Interviewer: The starting design is a 63-residue minibinder against an ADF-H domain-containing protein from Ustilaginomycotina.

Target: MSTTTTVDIPASVLEETKRFRLSKSSSAGLAALVYKIEKKSLCLVVEDRIEGALEDVLEELPENSPRFLVVSYQLQHRDGRVSYPLFILYWAPTTSSNDQSMLYASALSNFSVQVDIAKVIDVRDGELSKQALEERLGA

Starting binder: QPFDPQVEHRKYMIKFLEEDNPEKALKIINEFLDLLKENGVSEELYLEYRSIMFTFYFYKFFN

Structure prediction before any mutation:
């Protein structure tokens, strides 16, 4: 991977992400940090922290603009075990502007490396069912 | 302050993203690439930035 990047990820953003990862568990459904690229500085910022059922969380995301999310998802396994896998949700609606789509696409690999989360699940049409998500998480 | 190609890249990219005229946007790219040459960056780094800037250019104007 090249060290040349277009979007900057400030140390404060990485520190906030580490604190999120270390916070023990989500109480119901999922918990996520929402990241936005600020266009006037080309810096990534944490825009919000959200919690809830998957469907409710997706409804909070912008219809016409991409985001990165770091997600802690409460996963119930068939054997009764509960785990909290971490993954990146790449929210990339096809209705996003070309400039925004390019910026997020260019930043994804570096973001994944910097937050140390390799699992990326992209959403382009605004839909991701609980079943589809849990299949991708190995349930 | 020392020359930082990543800081300059972001400054020029911000100007590039605000520009909707493809000829003016190309001028912004070439100004950045000339700045890299003037500051003696390695050929490898120059080519990386050139590739990045032209990837954005073609995607913005020809996609």
């Amino acid at each position: 991977m090249s060290t040349t990047t277009t979007v900057d990820i400030p140390a404060s953003v990485l520190e906030e992400t580490k604190r999120f990862r270390l916070s023990k568990s989500s109480s119901a459904g999922l918990a996520a940090l929402v990241y936005k690229i600020e266009k006037k500085s080309l810096c990534l910022v944490v825009e919000d922290r959200i919690e809830g059922a998957l469907e409710d969380v997706l409804e909070e995301l912008p219809e016409n603009s991409p985001r990165f999310l770091v997600v802690s998802y409460q996963l119930q396994h068939r054997d009764g075990r509960v785990s909290y896998p971490l993954f990146i949700l790449y929210w990339a609606p096809t209705t996003s502007s070309n400039d925004q789509s390019m910026l997020y696409a260019s930043a994804l690999s570096n973001f994944s490396v910097q937050v140390d989360i390799a699992k990326v699940i992209d959403v382009r049409d605004g839909e991701l069912s609980k079943q589809a998500l849990e299949e991708r998480l190995g349930a | 302050q020392p020359f930082d190609p990543q800081v300059e890249h972001r400054k020029y990219m911000i100007k590039f993203l605000e520009e909707d005229n493809p000829e003016k946007a190309l001028k912004i790219i070439n100004e950045f690439l000339d700045l890299l040459k003037e500051n003696g960056v390695s050929e490898e780094l120059y080519l990386e930035y050139r590739s990045i800037m032209f990837t954005f250019y073609f995607y913005k104007f020809f996609n």

How does it sit?

Designer: On its first and third helices. In the first, Gln6, His9 and Arg10 hydrogen-bond to the target's N-terminal threonines, while Met13, Ile14 and Leu17 cover target Leu42 and its surroundings. In the third, Glu48, Tyr49 and Ile52 meet target Thr4, and Phe56, Tyr59 and Lys60 face the target helix bearing Asp99, Met102 and Leu103. The structures, and every gain, loss or neutral result, are computed estimates, not measurements.

Interviewer: Call the best design so far the parent. Would editing its Arg10 to Lys hurt binding?

Designer: Yes, it's predicted to hurt. Lysine keeps the salt bridge to target Asp8 and the contact with Leu42, but trades hydrogen bonds to Thr5 and the Thr6 backbone for one to the Ser41 backbone. Charge alone apparently cannot replace arginine's broad, branched tip.

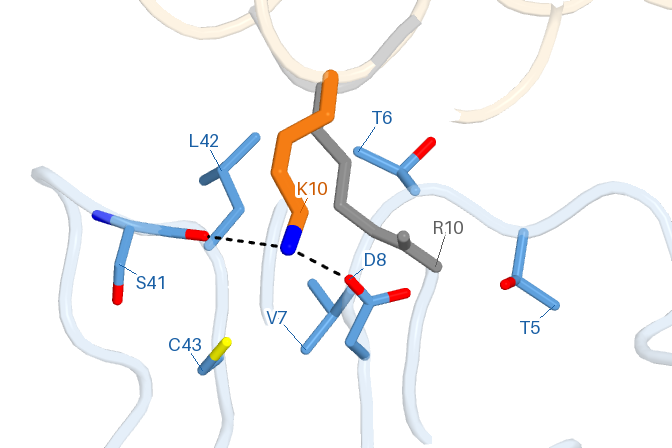
Arg10 to Lys near target Thr5, Thr6, Asp8 and Leu42, with the old side chain gray, the new one orange and target residues blue. Only one of the repeated predictions is pictured each time, with dashes for its possible hydrogen bonds; the text counts only contacts that most of the models share.

Interviewer: Does the Lys60 to Tyr variant lose or gain affinity?

Designer: It loses predicted affinity. Tyrosine still rests against target Asp99, but a neutral ring cannot form lysine's salt bridge, which probably explains the drop. Binder Leu17 also loses touch with Asp99.

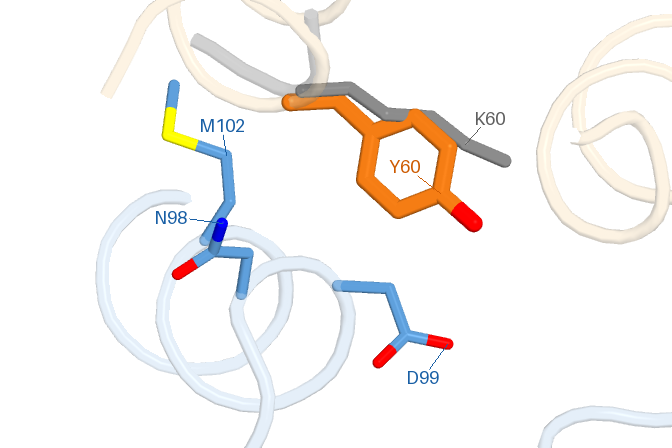
Lys60 to Tyr beside target Asn98, Asp99 and Met102.

Interviewer: Is Leu45 to Asn an upgrade over the parent?

Designer: No, it's computed to be a sideways move. This third-helix leucine only grazes target Thr4, and asparagine makes no lasting contact, so there seems little to lose. Binder Phe56 slips off target Ser106 without evident cost. The parent stays.

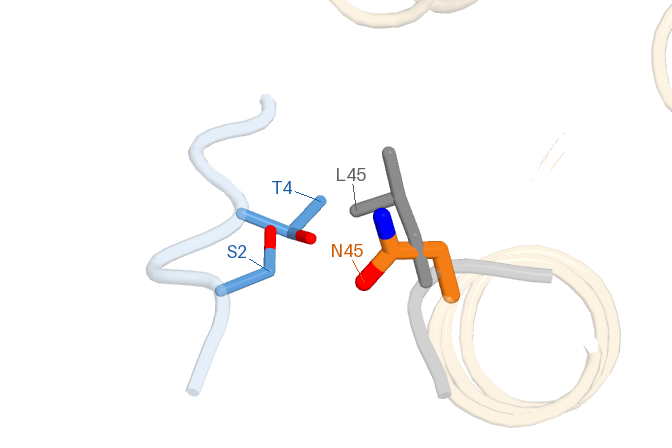
Leu45 to Asn near target Ser2 and Thr4.

Interviewer: Does Ile14 to Met weaken or strengthen the grip?

Designer: It weakens the modelled grip. Both side chains lie against target Lys40, Ser41 and Leu42, so the contacts don't explain much. Binder Phe56 leaves target Ser106, but that was harmless with Leu45 to Asn. Perhaps the stiffer, branched isoleucine fits better than flexible methionine.

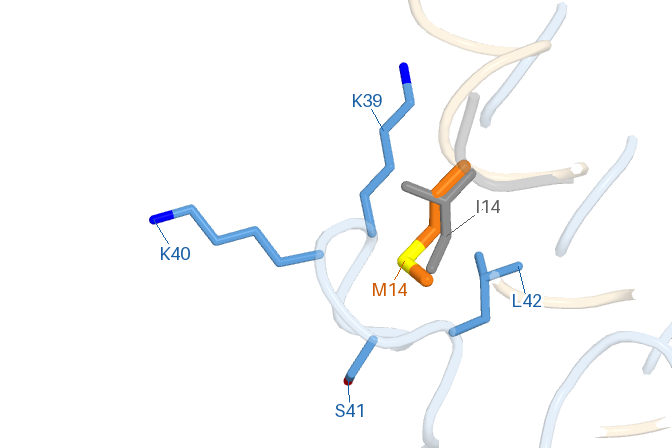
Ile14 to Met against target Lys40, Ser41 and Leu42.

Interviewer: Does Glu31 to Gln improve recognition of the target?

Designer: No, predicted recognition is essentially unaffected. The position is on the binder's second helix, and neither residue has a stable contact with the target, so the lost charge has no partner to miss. The edit isn't kept.

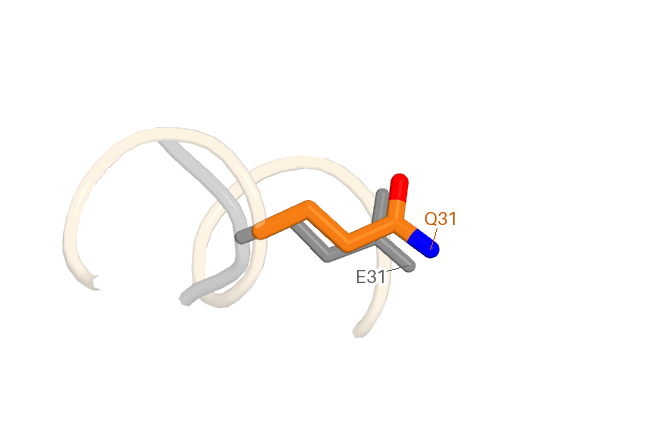
Glu31 to Gln, with no target residue close enough to draw.

Interviewer: Would Arg10 to Asn hurt how the binder sticks?

Designer: Yes, it's predicted to hurt badly. Short, neutral asparagine hydrogen-bonds to the target's Ser41 backbone but gives up arginine's contacts with Thr5, Thr6, Asp8 and Leu42. Binder His9 stops nestling against target Thr6, and new contacts from binder Gln6 and Phe56 evidently don't compensate.

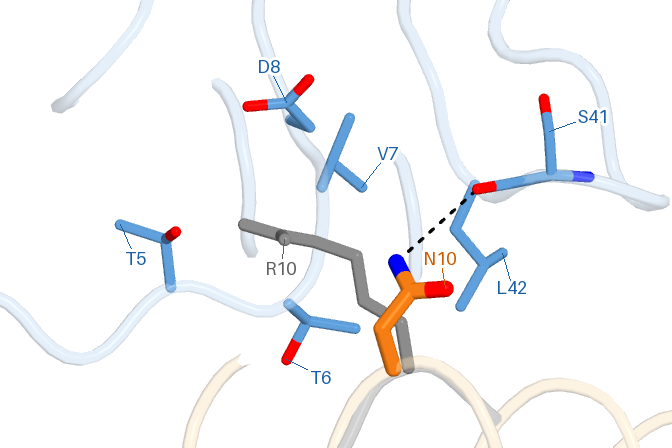
Arg10 to Asn among target Thr5, Thr6, Asp8, Ser41 and Leu42.

Interviewer: Is affinity lost or gained with Phe56 to Val?

Designer: A great deal is lost, by the prediction. The ring spans Met102, Leu103 and Ser106 on the target helix, whereas valine reaches only Met102. It is hydrophobic too, but probably too small to cover this patch.

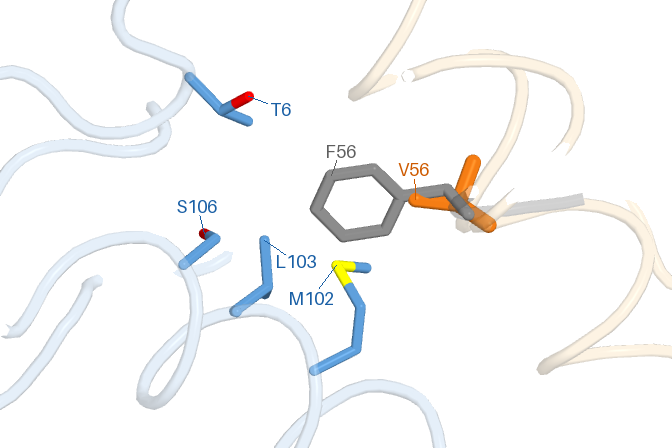
Phe56 to Val facing target Met102, Leu103 and Ser106.

Interviewer: Would Glu48 to Gln be an upgrade?

Designer: No, the expected binding is about level. Glutamate hydrogen-bonds to target Ser2 and Thr4, and the similarly sized glutamine keeps the bond to Thr4. Neither the charge nor the Ser2 bond looks essential. The parent keeps glutamate.

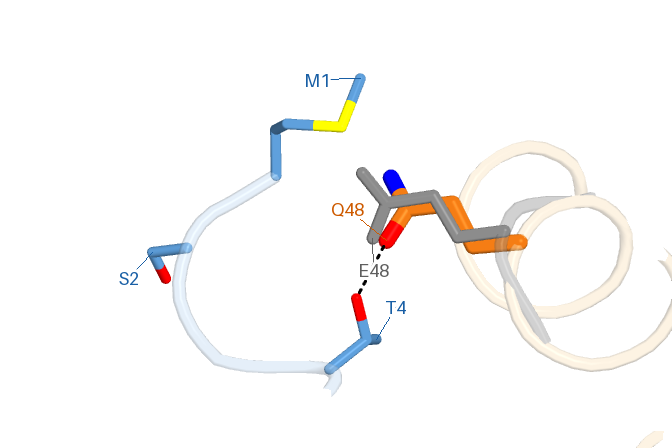
Glu48 to Gln near target Ser2 and Thr4.

Interviewer: Is the grip stronger or weaker with Arg10 to His?

Designer: Weaker, as modelled. Histidine hydrogen-bonds to the backbone of target Thr5 and Thr6 and leans on Thr6, but no longer reaches Asp8 or Leu42. The neighboring binder contacts shift as they do with asparagine. Holding the threonines seems to do only part of arginine's job.

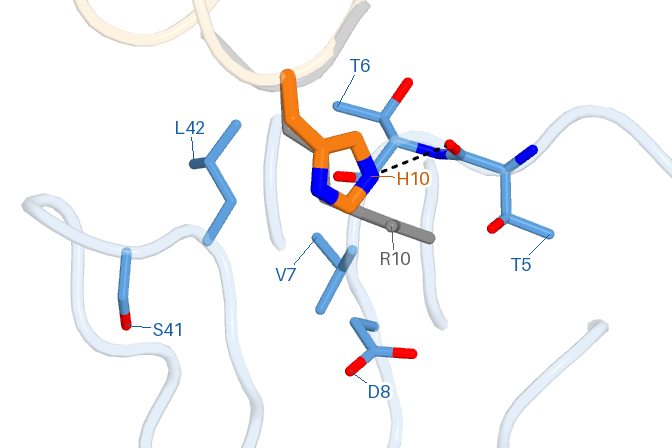
Arg10 to His near target Thr5, Thr6, Asp8 and Leu42.

Interviewer: Does Phe56 to Asn improve recognition?

Designer: No, predicted recognition worsens. Asparagine merely brushes target Met102 and leaves Leu103 and Ser106, while binder Gln6 and Arg10 gain contacts on the target's N-terminal stretch. The drop is smaller than with valine, so lost coverage is a likelier common cause than polarity.

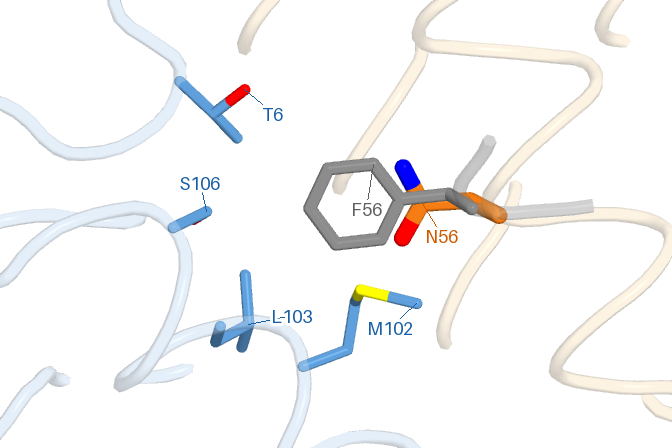
Phe56 to Asn opposite target Met102, Leu103 and Ser106.

Interviewer: Would Tyr59 to Asn hurt binding?

Designer: No, it should help, actually. Tyrosine simply lies against target Met102. Asparagine keeps that contact and adds a hydrogen bond to the backbone of target Asn98. Its compact amide plausibly suits this spot by finding a polar partner the ring doesn't use. This variant becomes the parent.

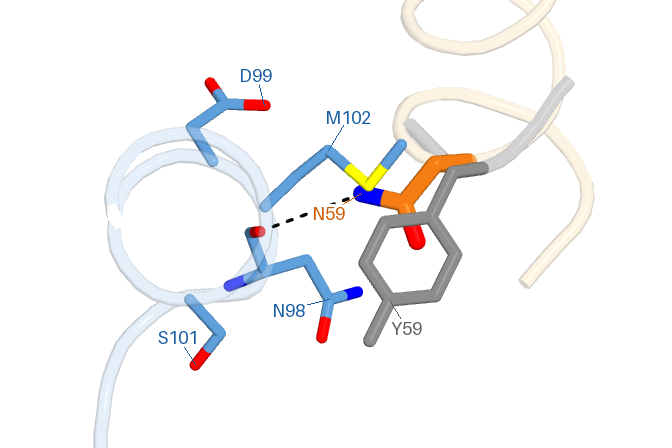
Tyr59 to Asn beside target Asn98 and Met102.

Interviewer: Against that parent, does Arg10 to Tyr lose or gain affinity?

Designer: It's predicted to lose heavily, and the variant has no reliable placement on the target, so I can't describe its contacts. In this parent, arginine lies along target Thr6, Asp8 and Leu42, though without its earlier salt bridge and hydrogen bonds. A rigid ring may be unable to follow that long, flexible side chain's path.

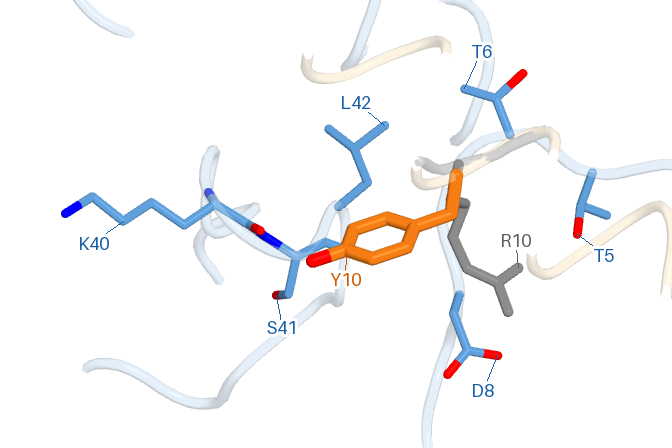
Arg10 to Tyr, with the variant laid onto the earlier design's pose, near target Thr6, Asp8 and Leu42.

Interviewer: Is Leu17 to Val an upgrade?

Designer: No, it's a large predicted downgrade. Leucine reaches Asp99 and Leu103 on the target helix, while the shorter valine touches only Lys39 in a target loop. Binder Met13 also comes off target Leu42, and contacts around target Thr6 rearrange. Valine likely lacks the reach, and its branching close to the backbone suits a helix less well.

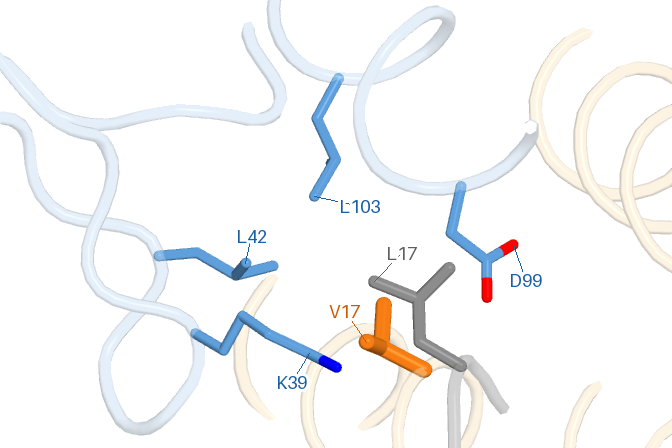
Leu17 to Val among target Lys39, Asp99 and Leu103.

Interviewer: Does Lys60 to Asn weaken or strengthen the grip?

Designer: It's expected to weaken it. The salt bridge to target Asp99 becomes a hydrogen bond, and binder Asn59 loses its bond to the target's Asn98 backbone, though binder Leu17 picks up target Lys39. Together with the tyrosine variant, this suggests that Asp99 wants a positive partner.

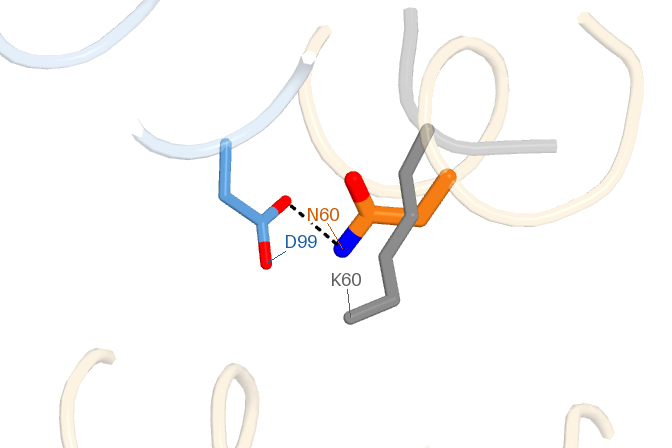
Lys60 to Asn beside target Asp99.

Interviewer: Is the target recognized better with Phe56 to Ile?

Designer: No, computed recognition is much worse. Like valine, isoleucine holds target Met102 but misses Leu103. Other contacts go too: binder Arg10 with target Thr6, binder Ile52 with target Thr4, and binder Thr55 with target Met102. The ring's breadth may help seat the whole interface.

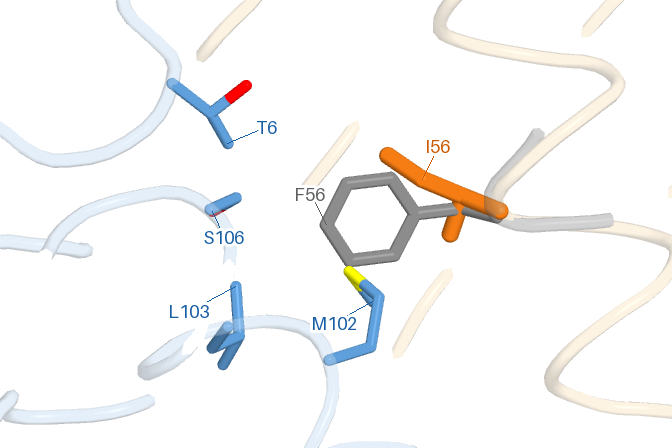
Phe56 to Ile facing target Met102 and Leu103.

Interviewer: Would Thr55 to Ser hurt binding?

Designer: No, it's predicted to help. Threonine, on the third helix, presses against target Met102, while serine, lacking its methyl group, only skims it. No new contact explains the gain, though relief of crowding is one possibility. Ser55 joins Asn59 in the parent.

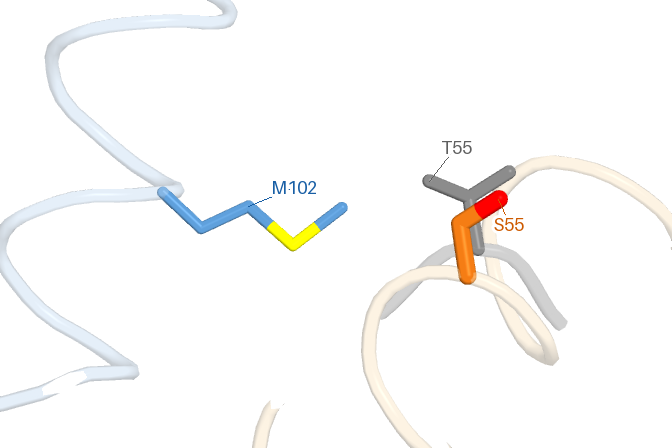
Thr55 to Ser beside target Met102.

Interviewer: With Ser55 in place, does Leu17 to Val lose or gain affinity?

Designer: It loses a lot of predicted affinity here too. Valine now touches target Lys39 and Leu103 but still misses Asp99. Binder Phe56 shifts from target Leu103 to Thr6 and Ser106, and binder Gln6 and Asn59 lose hydrogen bonds to target Thr5 and Asn98, respectively. Shortening this side chain seems to unsettle the interface in either parent.

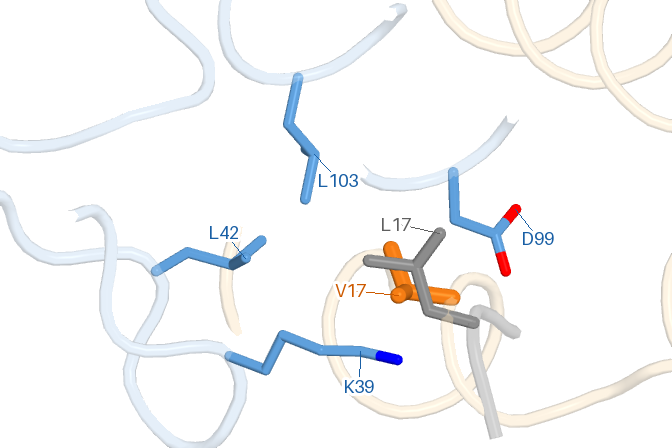
Leu17 to Val in the Ser55 parent, near target Lys39, Asp99 and Leu103.

Interviewer: Which design comes out best overall?

Designer: The one carrying Tyr59 to Asn and Thr55 to Ser. Its predicted binding is far better than the starting design's, and its interface is modelled with confidence.

Final binder: QPFDPQVEHRKYMIKFLEEDNPEKALKIINEFLDLLKENGVSEELYLEYRSIMFSFYFNKFFN

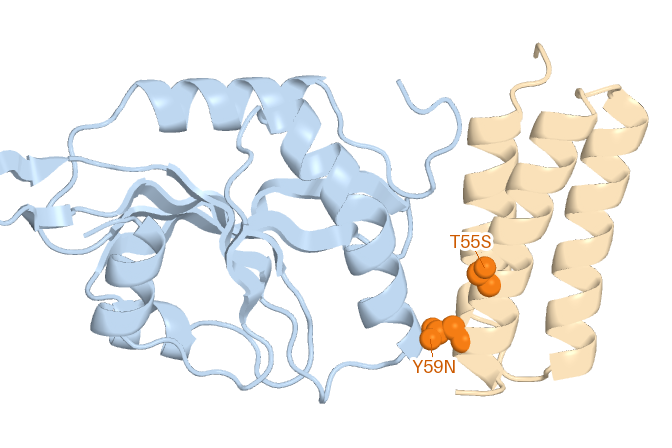
The final complex, with the target pale blue, the binder pale orange and the side chains changed from the start, Ser55 and Asn59, as orange spheres.

Interviewer: What does this target want from a binder?

Designer: The predictions favor side chains with reach at the main contacts: binder Phe56 across target Met102 and Leu103, binder Leu17 against target Asp99 and Leu103, and binder Arg10 along target Thr6, Asp8 and Leu42. They also favor branched Ile14 on the target's Lys40 to Leu42 stretch, and positive Lys60 opposite target Asp99. Beside target Met102 they prefer small polar residues, namely Ser55 and an Asn59 that can bond to the target's Asn98 backbone.

They argue against shrinking binder positions 17 or 56, neutralizing 60, putting methionine at 14, or replacing Arg10, even with lysine. Binder positions 31, 45 and 48 tolerate the edits tried, with no predicted benefit.